Scientist: The target is a bacterial protein annotated as an addiction module antitoxin, possibly just one domain of it, and the binder is a nanobody.

Target sequence: MPYDLRVDRQVIKDVGHLDPKIFRQVVTRILELGQNPRPHDSEELKAYRDPKVPGRKGFRADQGEYRVLYTVDEARKVVIVFRVAHRHEVYRVT

Starting nanobody: QVQLVETGGGLVQPGGSLRLSCTASGFSFDFSILTWYRQAPGKQRELVAVILSEADVSNYTDSVRGRFTISRDNTKNMVYLQMNSLKPEDTAVYYCNVGSSRSWGQGTQVTVSS

Modelled complex:
Amino acid sequence: MPYDLRVDRQVIKDVGHLDPKIFRQVVTRILELGQNPRPHDSEELKAYRDPKVPGRKGFRADQGEYRVLYTVDEARKVVIVFRVAHRHEVYRVT
Amino acid sequence: QVQLVETGGGLVQPGGSLRLSCTASGFSFDFSILTWYRQAPGKQRELVAVILSEADVSNYTDSVRGRFTISRDNTKNMVYLQMNSLKPEDTAVYYCNVGSSRSWGQGTQVTVSS
């Protein structure tokens, strides 16, 4: 049920420049994915191709104008956030 | 297996200060979101402060902003919470976390009372 949470190096950069209020909201959303990795409003990224594990699915969770892109390692119970992007840029990072 | 040990709590009078420490083992801080939470009796655990492991970017819940400071030392796998101008409503068990919903320490009790 609860999962461990990891973020890729790029995510530190993605969130590190956000306006403080937006940063808090996005980080809170990321932390919530550790409690529930598939909230009902999350969506599968159908074009996602995991560079490390063939067949691993990608997902998207929304926070305002921003999208949290992540994968889930079900065997190890780990959520791995790999990007945070503005909604107008999400197609470029998938 | 992440193990977290919080220390530095105690009894302090209003207006006083405490410095909390958290030692994490079994985990590298690289690319983590480091946090402090607190839980008062009868209440849910709440986020207090957050800091990124690889940048000096931090944020706080409104009730502690300006009074508390989160910091970290990645070479020692330590997270800190400097608490100044303490108030009775800050009384709680304080927990650190390094991005794990499954791994929690015992916490450290902070009691602010005259």

What is the site like?

Colleague: The target's helices present a hydrophobic patch, including Ile12, Phe23, Val27 and Leu31, beside a strand running from Asp4 to Val7. The nanobody's CDR1 and CDR2 cover the patch, while CDR3 meets the strand. Numbering is sequential along each chain, not by an antibody scheme. All structures and binding outcomes here are computed, not measured.

Scientist: The first round mutates the nanobody with Phe31Lys, Ile33His and Arg102His. What happens?

Colleague: It underperforms the start badly in silico. The old residues touch target Val7, Arg9, Val27 and Leu31, and Arg102 forms a salt bridge with target Asp4. The variant cannot be placed reliably, so its contacts are unknown.

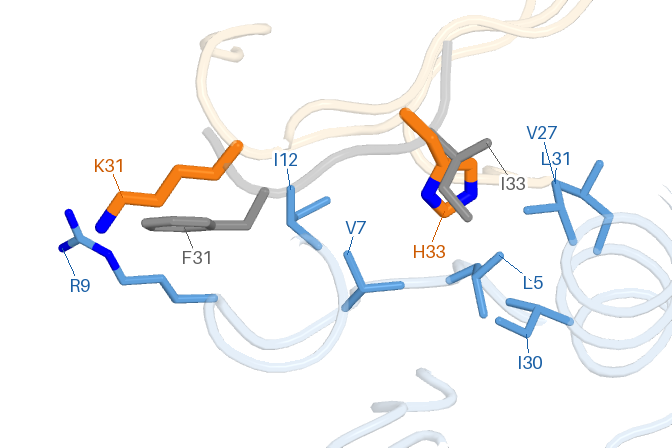
Ile33His and Phe31Lys overlaid on the earlier pose near target Val7, Arg9 and Leu31, with old side chains gray, new ones orange and target residues blue. Dashes in these pictures mark polar contacts in a single prediction; the description keeps to bonds found in a majority of the models.

Scientist: What about Phe31Asp, Val57Arg and Asn59Thr?

Colleague: That outperforms the start in silico and becomes the current lead. Arg57 keeps valine's packing and adds hydrogen bonds to the backbone of target Gly16 and Leu18. Arginine suits exposed carbonyls near a helix end, which may outweigh Asp31's weaker packing and Thr59's lost bond to target Pro20, though no mutation is isolated.

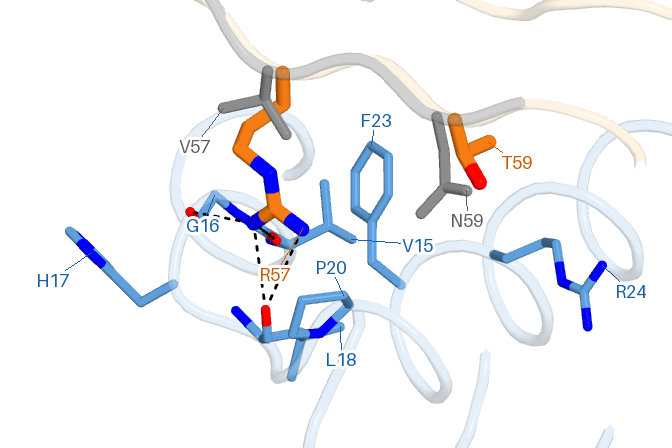
Val57Arg and Asn59Thr near target Gly16, Leu18, Pro20 and Phe23.

Scientist: Next come Ser32Gly and Ala55Gly.

Colleague: The pair outperforms the current lead in silico and is carried forward. Gly32 grazes target Val7, as serine does, and also Ile12, while position 55 has no stable contact either way. The contacts don't explain the gain.

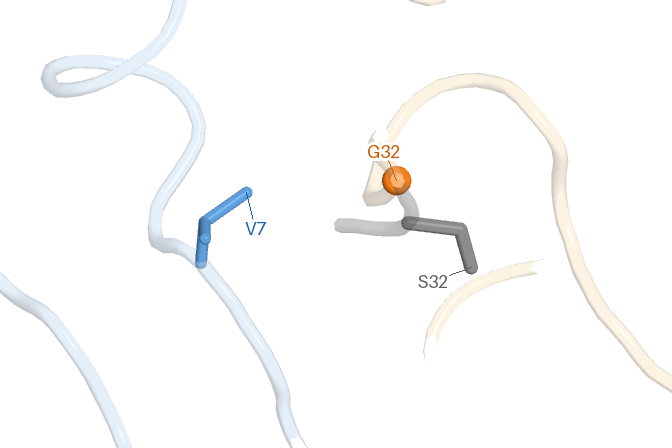
Ser32Gly beside target Val7.

Scientist: How do Asp31Phe, Leu52Phe and Thr59Asn fare?

Colleague: In silico they underperform the current lead. Phe31 makes a backbone hydrogen bond with target Val7, Phe52 extends its packing to that residue, and Asn59 regains the bond to target Pro20. Arg57 stops packing against target Gly16, but the contacts give no clear cause.

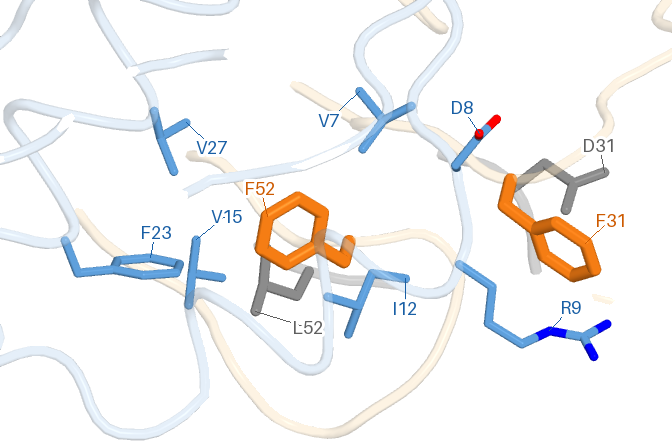
Leu52Phe and Asp31Phe near target Val7, Ile12 and Phe23.

Scientist: And Asp30Leu, Ile33Leu and Arg57Asp?

Colleague: They underperform by a wide margin in silico. Asp57 loses arginine's hydrogen bonds to the target backbone, a plausible cost because a carboxylate cannot donate to carbonyls. Leu33 also trades target Val27 for Leu31, and position 30 stays out of steady contact.

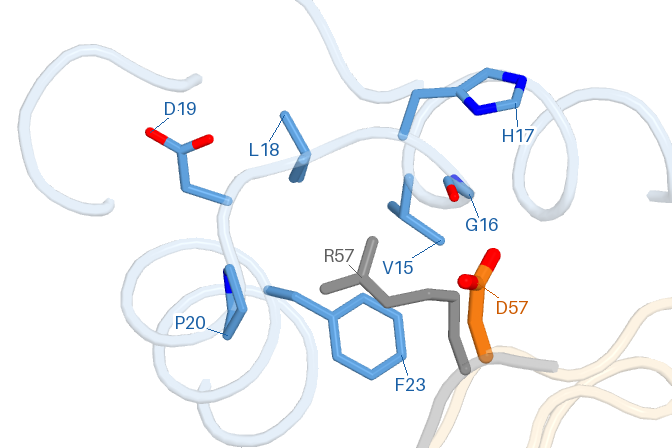
Arg57Asp near target Gly16, Leu18 and Phe23.

Scientist: Suppose we combine Asp31Phe, Leu52Tyr and Glu54Gly.

Colleague: The combination underperforms in silico. Tyr52 adds target Val27 to leucine's contacts, Phe31 finds no steady partner, and position 54 still only brushes target Ile12. This round shares Phe31 and an aromatic at 52 with the fourth, so either could be responsible.

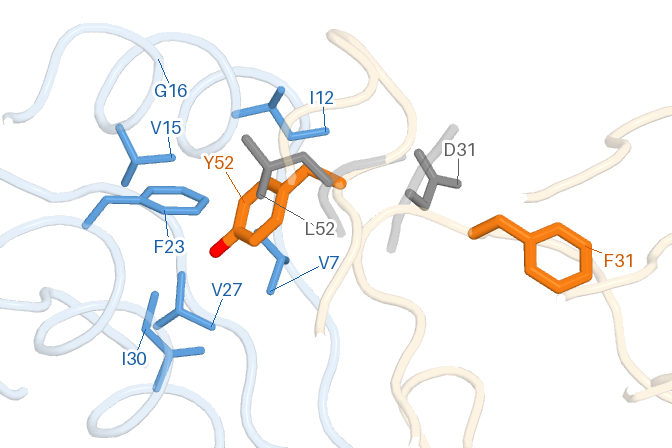
Leu52Tyr and Asp31Phe near target Val7, Ile12, Phe23 and Val27.

Scientist: What do Val50Tyr, Arg57Asn and Ser101Gly do?

Colleague: They leave the design underperforming heavily in silico. Tyr50 packs more widely than valine and hydrogen-bonds to target Thr28 and the Arg24 backbone. However, Asn57 loses arginine's backbone bonds, Gly101 loses serine's bonds to target Tyr3 and Gln35, and Gly99 unpairs from target Leu5. Those losses may outweigh the new packing.

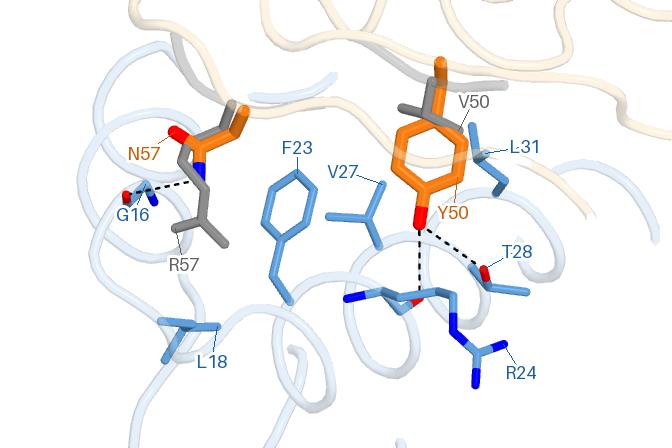
Arg57Asn and Val50Tyr near target Leu18, Phe23, Val27 and Thr28.

Scientist: Then Leu52Phe with Gly99Ile and Ser100Gly?

Colleague: This set falls far behind, underperforming the current lead in silico. Phe52 additionally reaches target Val27, and Ile99 packs against target Leu5 and Leu31. The backbone bond with Leu5 passes from nanobody position 99 to 100, which loses its bond to target Asp4. That suggests an unfavorable shift of CDR3 along the strand.

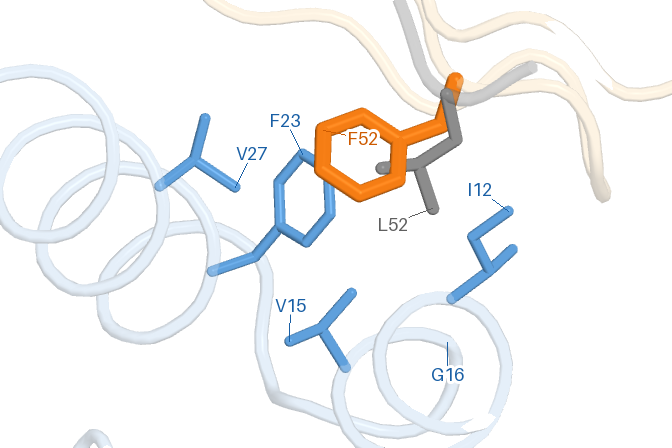
Leu52Phe near target Ile12, Val15, Phe23 and Val27.

Scientist: How about Phe29Ile, Ser53Gly and Glu54Gly?

Colleague: Together they outperform the current lead in silico and replace it. Position 29 has no steady contact, and 53 and 54 at most graze target Ile12. Elsewhere, Ile33 gains target Leu5 and Ile30 while leaving Val7, Leu52 leaves target Phe23, and Ser100 loses its bond to target Asp4. A glycine-rich CDR2 may let the nanobody settle differently, but that is an inference.

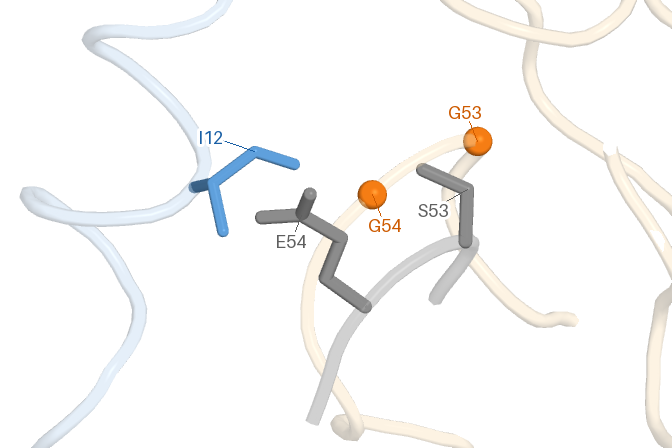
Glu54Gly and Ser53Gly beside target Ile12.

Scientist: From there, what of Gly54Ser, Ser58Asp and Gly99Lys?

Colleague: In silico, that variant underperforms. Lys99 keeps the backbone bond with target Leu5, and positions 54 and 58 remain marginal. Phe27 loses target Arg6, and Arg57 loses a bond that the current lead makes to the target's Val15 backbone. Other contacts return, so the cause is unclear.

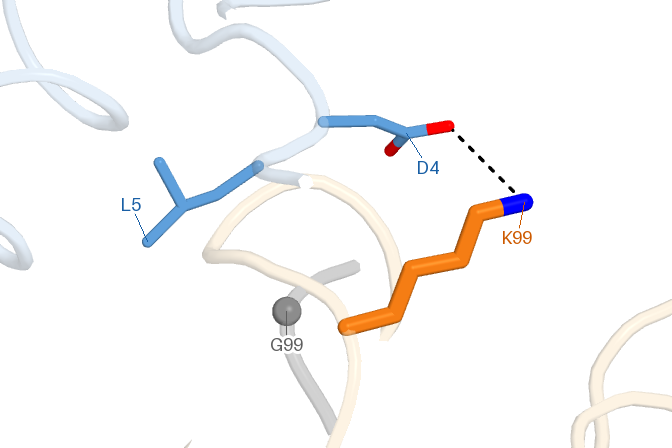
Gly99Lys beside target Asp4 and Leu5.

Scientist: What follows from Gly32Ser, Gly54Tyr and Gly55Tyr?

Colleague: The design underperforms in silico. Ser32 and Tyr54 only skim the target, while Tyr55 packs against its Ile12, Lys13 and Gly16. Meanwhile CDR1 loses contacts along the strand, including the backbone bond the current lead makes between Asp31 and target Val7. Replacing the glycines may disturb how the loops sit.

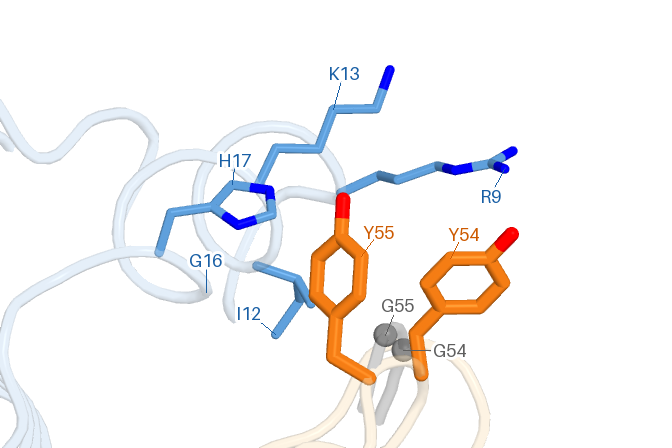
Gly55Tyr and Gly54Tyr near target Ile12, Lys13 and Gly16.

Scientist: Take Ile33Phe and Val50Thr.

Colleague: They underperform sharply in silico. Phe33 spreads onto target Val7, Ile12 and Val27 but leaves Leu5, and Thr50 still touches Val27 with a more polar side chain. Asp31 and Arg57 lose their bonds to target Val7 and Val15, respectively, perhaps because the ring displaces the loops.

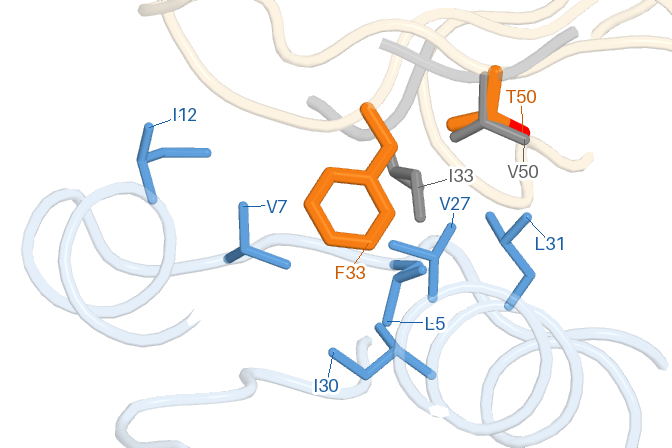
Ile33Phe and Val50Thr near target Leu5, Val27 and Leu31.

Scientist: And Ile33Tyr alongside Gly54Trp?

Colleague: That pair underperforms severely in silico. Tyr33 keeps isoleucine's partners, adds target Val7 and hydrogen-bonds to the target's Val27 backbone, while Trp54 packs against target Arg9 and Ile12. Yet Asp31 loses its strand bond and Thr35 leaves target Leu31. Added bulk may cost more than it contributes.

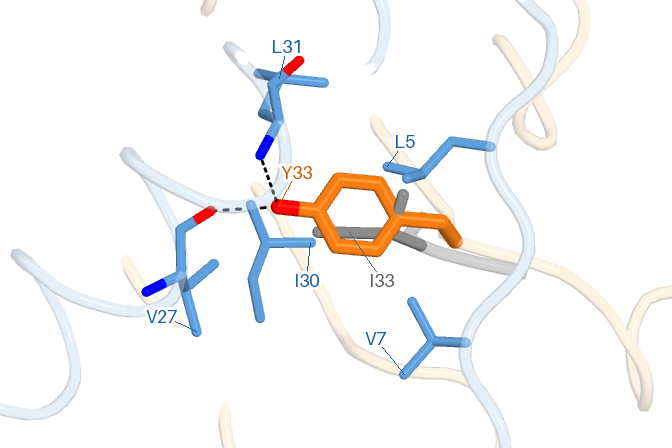
Ile33Tyr near target Leu5, Val7, Val27 and Leu31.

Scientist: Where do Phe27Glu, Leu52Trp and Gly54Phe land?

Colleague: Far below the current lead, which they underperform in silico. Glu27 gives up the ring's packing against target Arg6, despite its complementary charge. Trp52 covers much more of the patch than leucine, and Phe54 reaches target Arg9. Asp31 gains a salt bridge with Arg9 but loses its backbone bond, so the strand contacts may matter more.

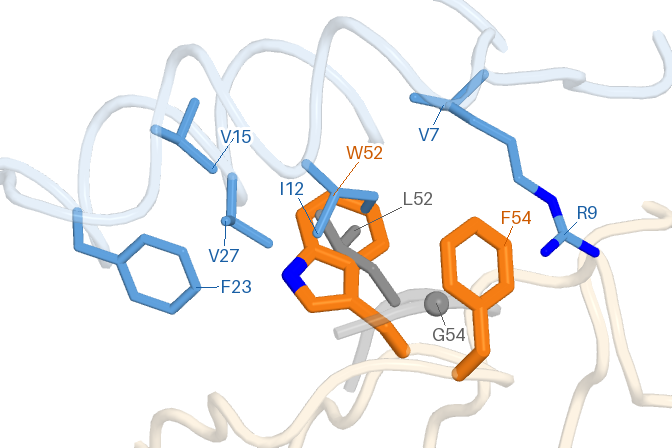
Leu52Trp and Gly54Phe near target Arg9, Ile12 and Phe23.

Scientist: What about Ile33Met, Gly54Ile and Arg102Tyr?

Colleague: In silico they underperform by a large margin. Neutral Tyr102 loses all of arginine's steady contacts with the target: Pro2, the Arg76 backbone and the Asp4 salt bridge. Met33 swaps target Leu5 and Ile30 for Val27, and Ile54 packs against target Ile12. Asp31 again loses its strand bond, so several causes are possible.

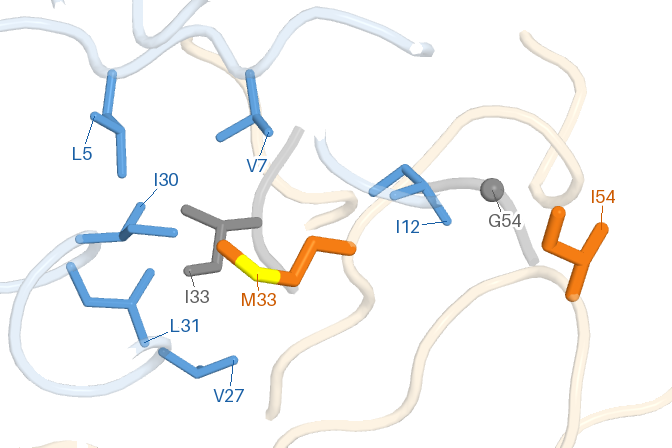
Ile33Met and Gly54Ile near target Leu5, Ile12, Val27 and Ile30.

Scientist: How do Asp31Met, Gly54Val and Ser100Lys compare?

Colleague: They underperform the current lead in silico. Met31 keeps the backbone bond and adds target Asp8, Val54 packs against target Ile12, and Lys100 forms a salt bridge with target Asp4. Only Ile33's contact with target Ile30 disappears, so the contacts explain little.

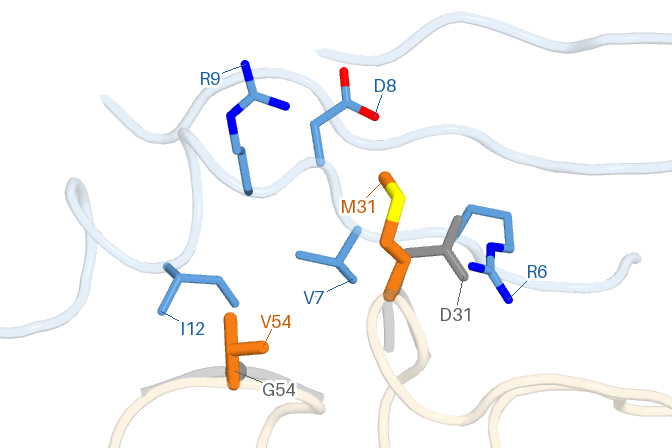
Asp31Met and Gly54Val near target Val7, Asp8 and Ile12.

Scientist: And Gly55Ala, Arg57Val and Thr59Lys?

Colleague: That design underperforms greatly in silico. Ala55 still just grazes target Ile12, but Val57 cannot make arginine's hydrogen bonds to the target's Val15, Gly16 and Leu18. Lys59 stops packing against target Arg24, possibly through charge repulsion, and Thr35 and Leu47 both leave target Leu31.

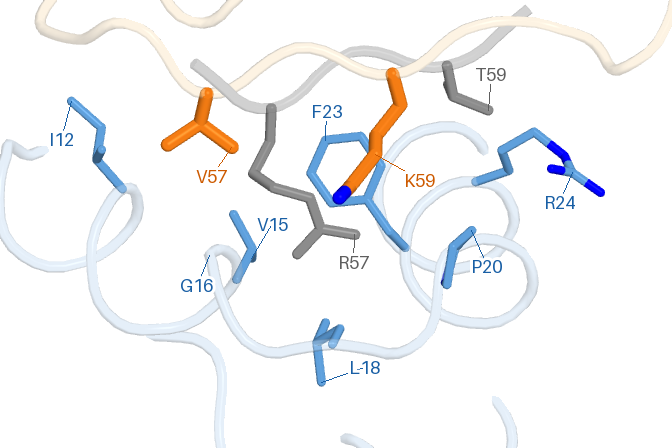
Arg57Val and Thr59Lys near target Gly16, Leu18, Phe23 and Arg24.

Scientist: Which design comes out best overall?

Colleague: The ninth round's, which far outperforms the start in silico and has a confidently predicted interface. It carries Phe29Ile, Phe31Asp, Ser32Gly, Ser53Gly, Glu54Gly, Ala55Gly, Val57Arg and Asn59Thr.

Final nanobody: QVQLVETGGGLVQPGGSLRLSCTASGFSIDDGILTWYRQAPGKQRELVAVILGGGDRSTYTDSVRGRFTISRDNTKNMVYLQMNSLKPEDTAVYYCNVGSSRSWGQGTQVTVSS

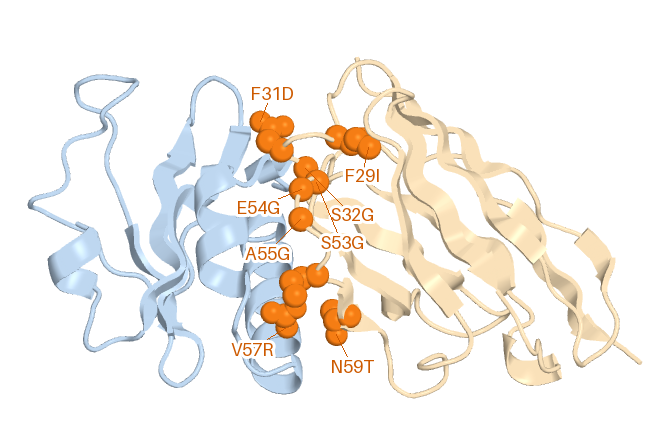
The final complex, with the target pale blue, the nanobody pale orange and side chains that differ from the start as orange spheres.

Scientist: So what does this target want from a binder?

Colleague: The predictions favor modest side chains on its hydrophobic patch: the nanobody's Ile33, Thr35, Leu47, Val50 and Leu52, with Thr59 against target Phe23 and Arg24. Around that, they favor Arg57 bonding to the target backbone, Arg102 pairing with target Asp4, and Asp62 with target Arg24. The target's strand is met by Phe27 and by backbone bonds from Asp31, Gly99 and Ser101, and glycines are preferred at nanobody positions 32 and 53 to 55.

The predictions disfavor replacing Ile33 or either of those arginines, putting aromatics at 50 or 52, and adding side chains back at 54 or 55. Mutations always come in groups here, so these are patterns rather than isolated effects, but extra packing repeatedly fails to improve predicted binding, especially when backbone hydrogen bonds are lost.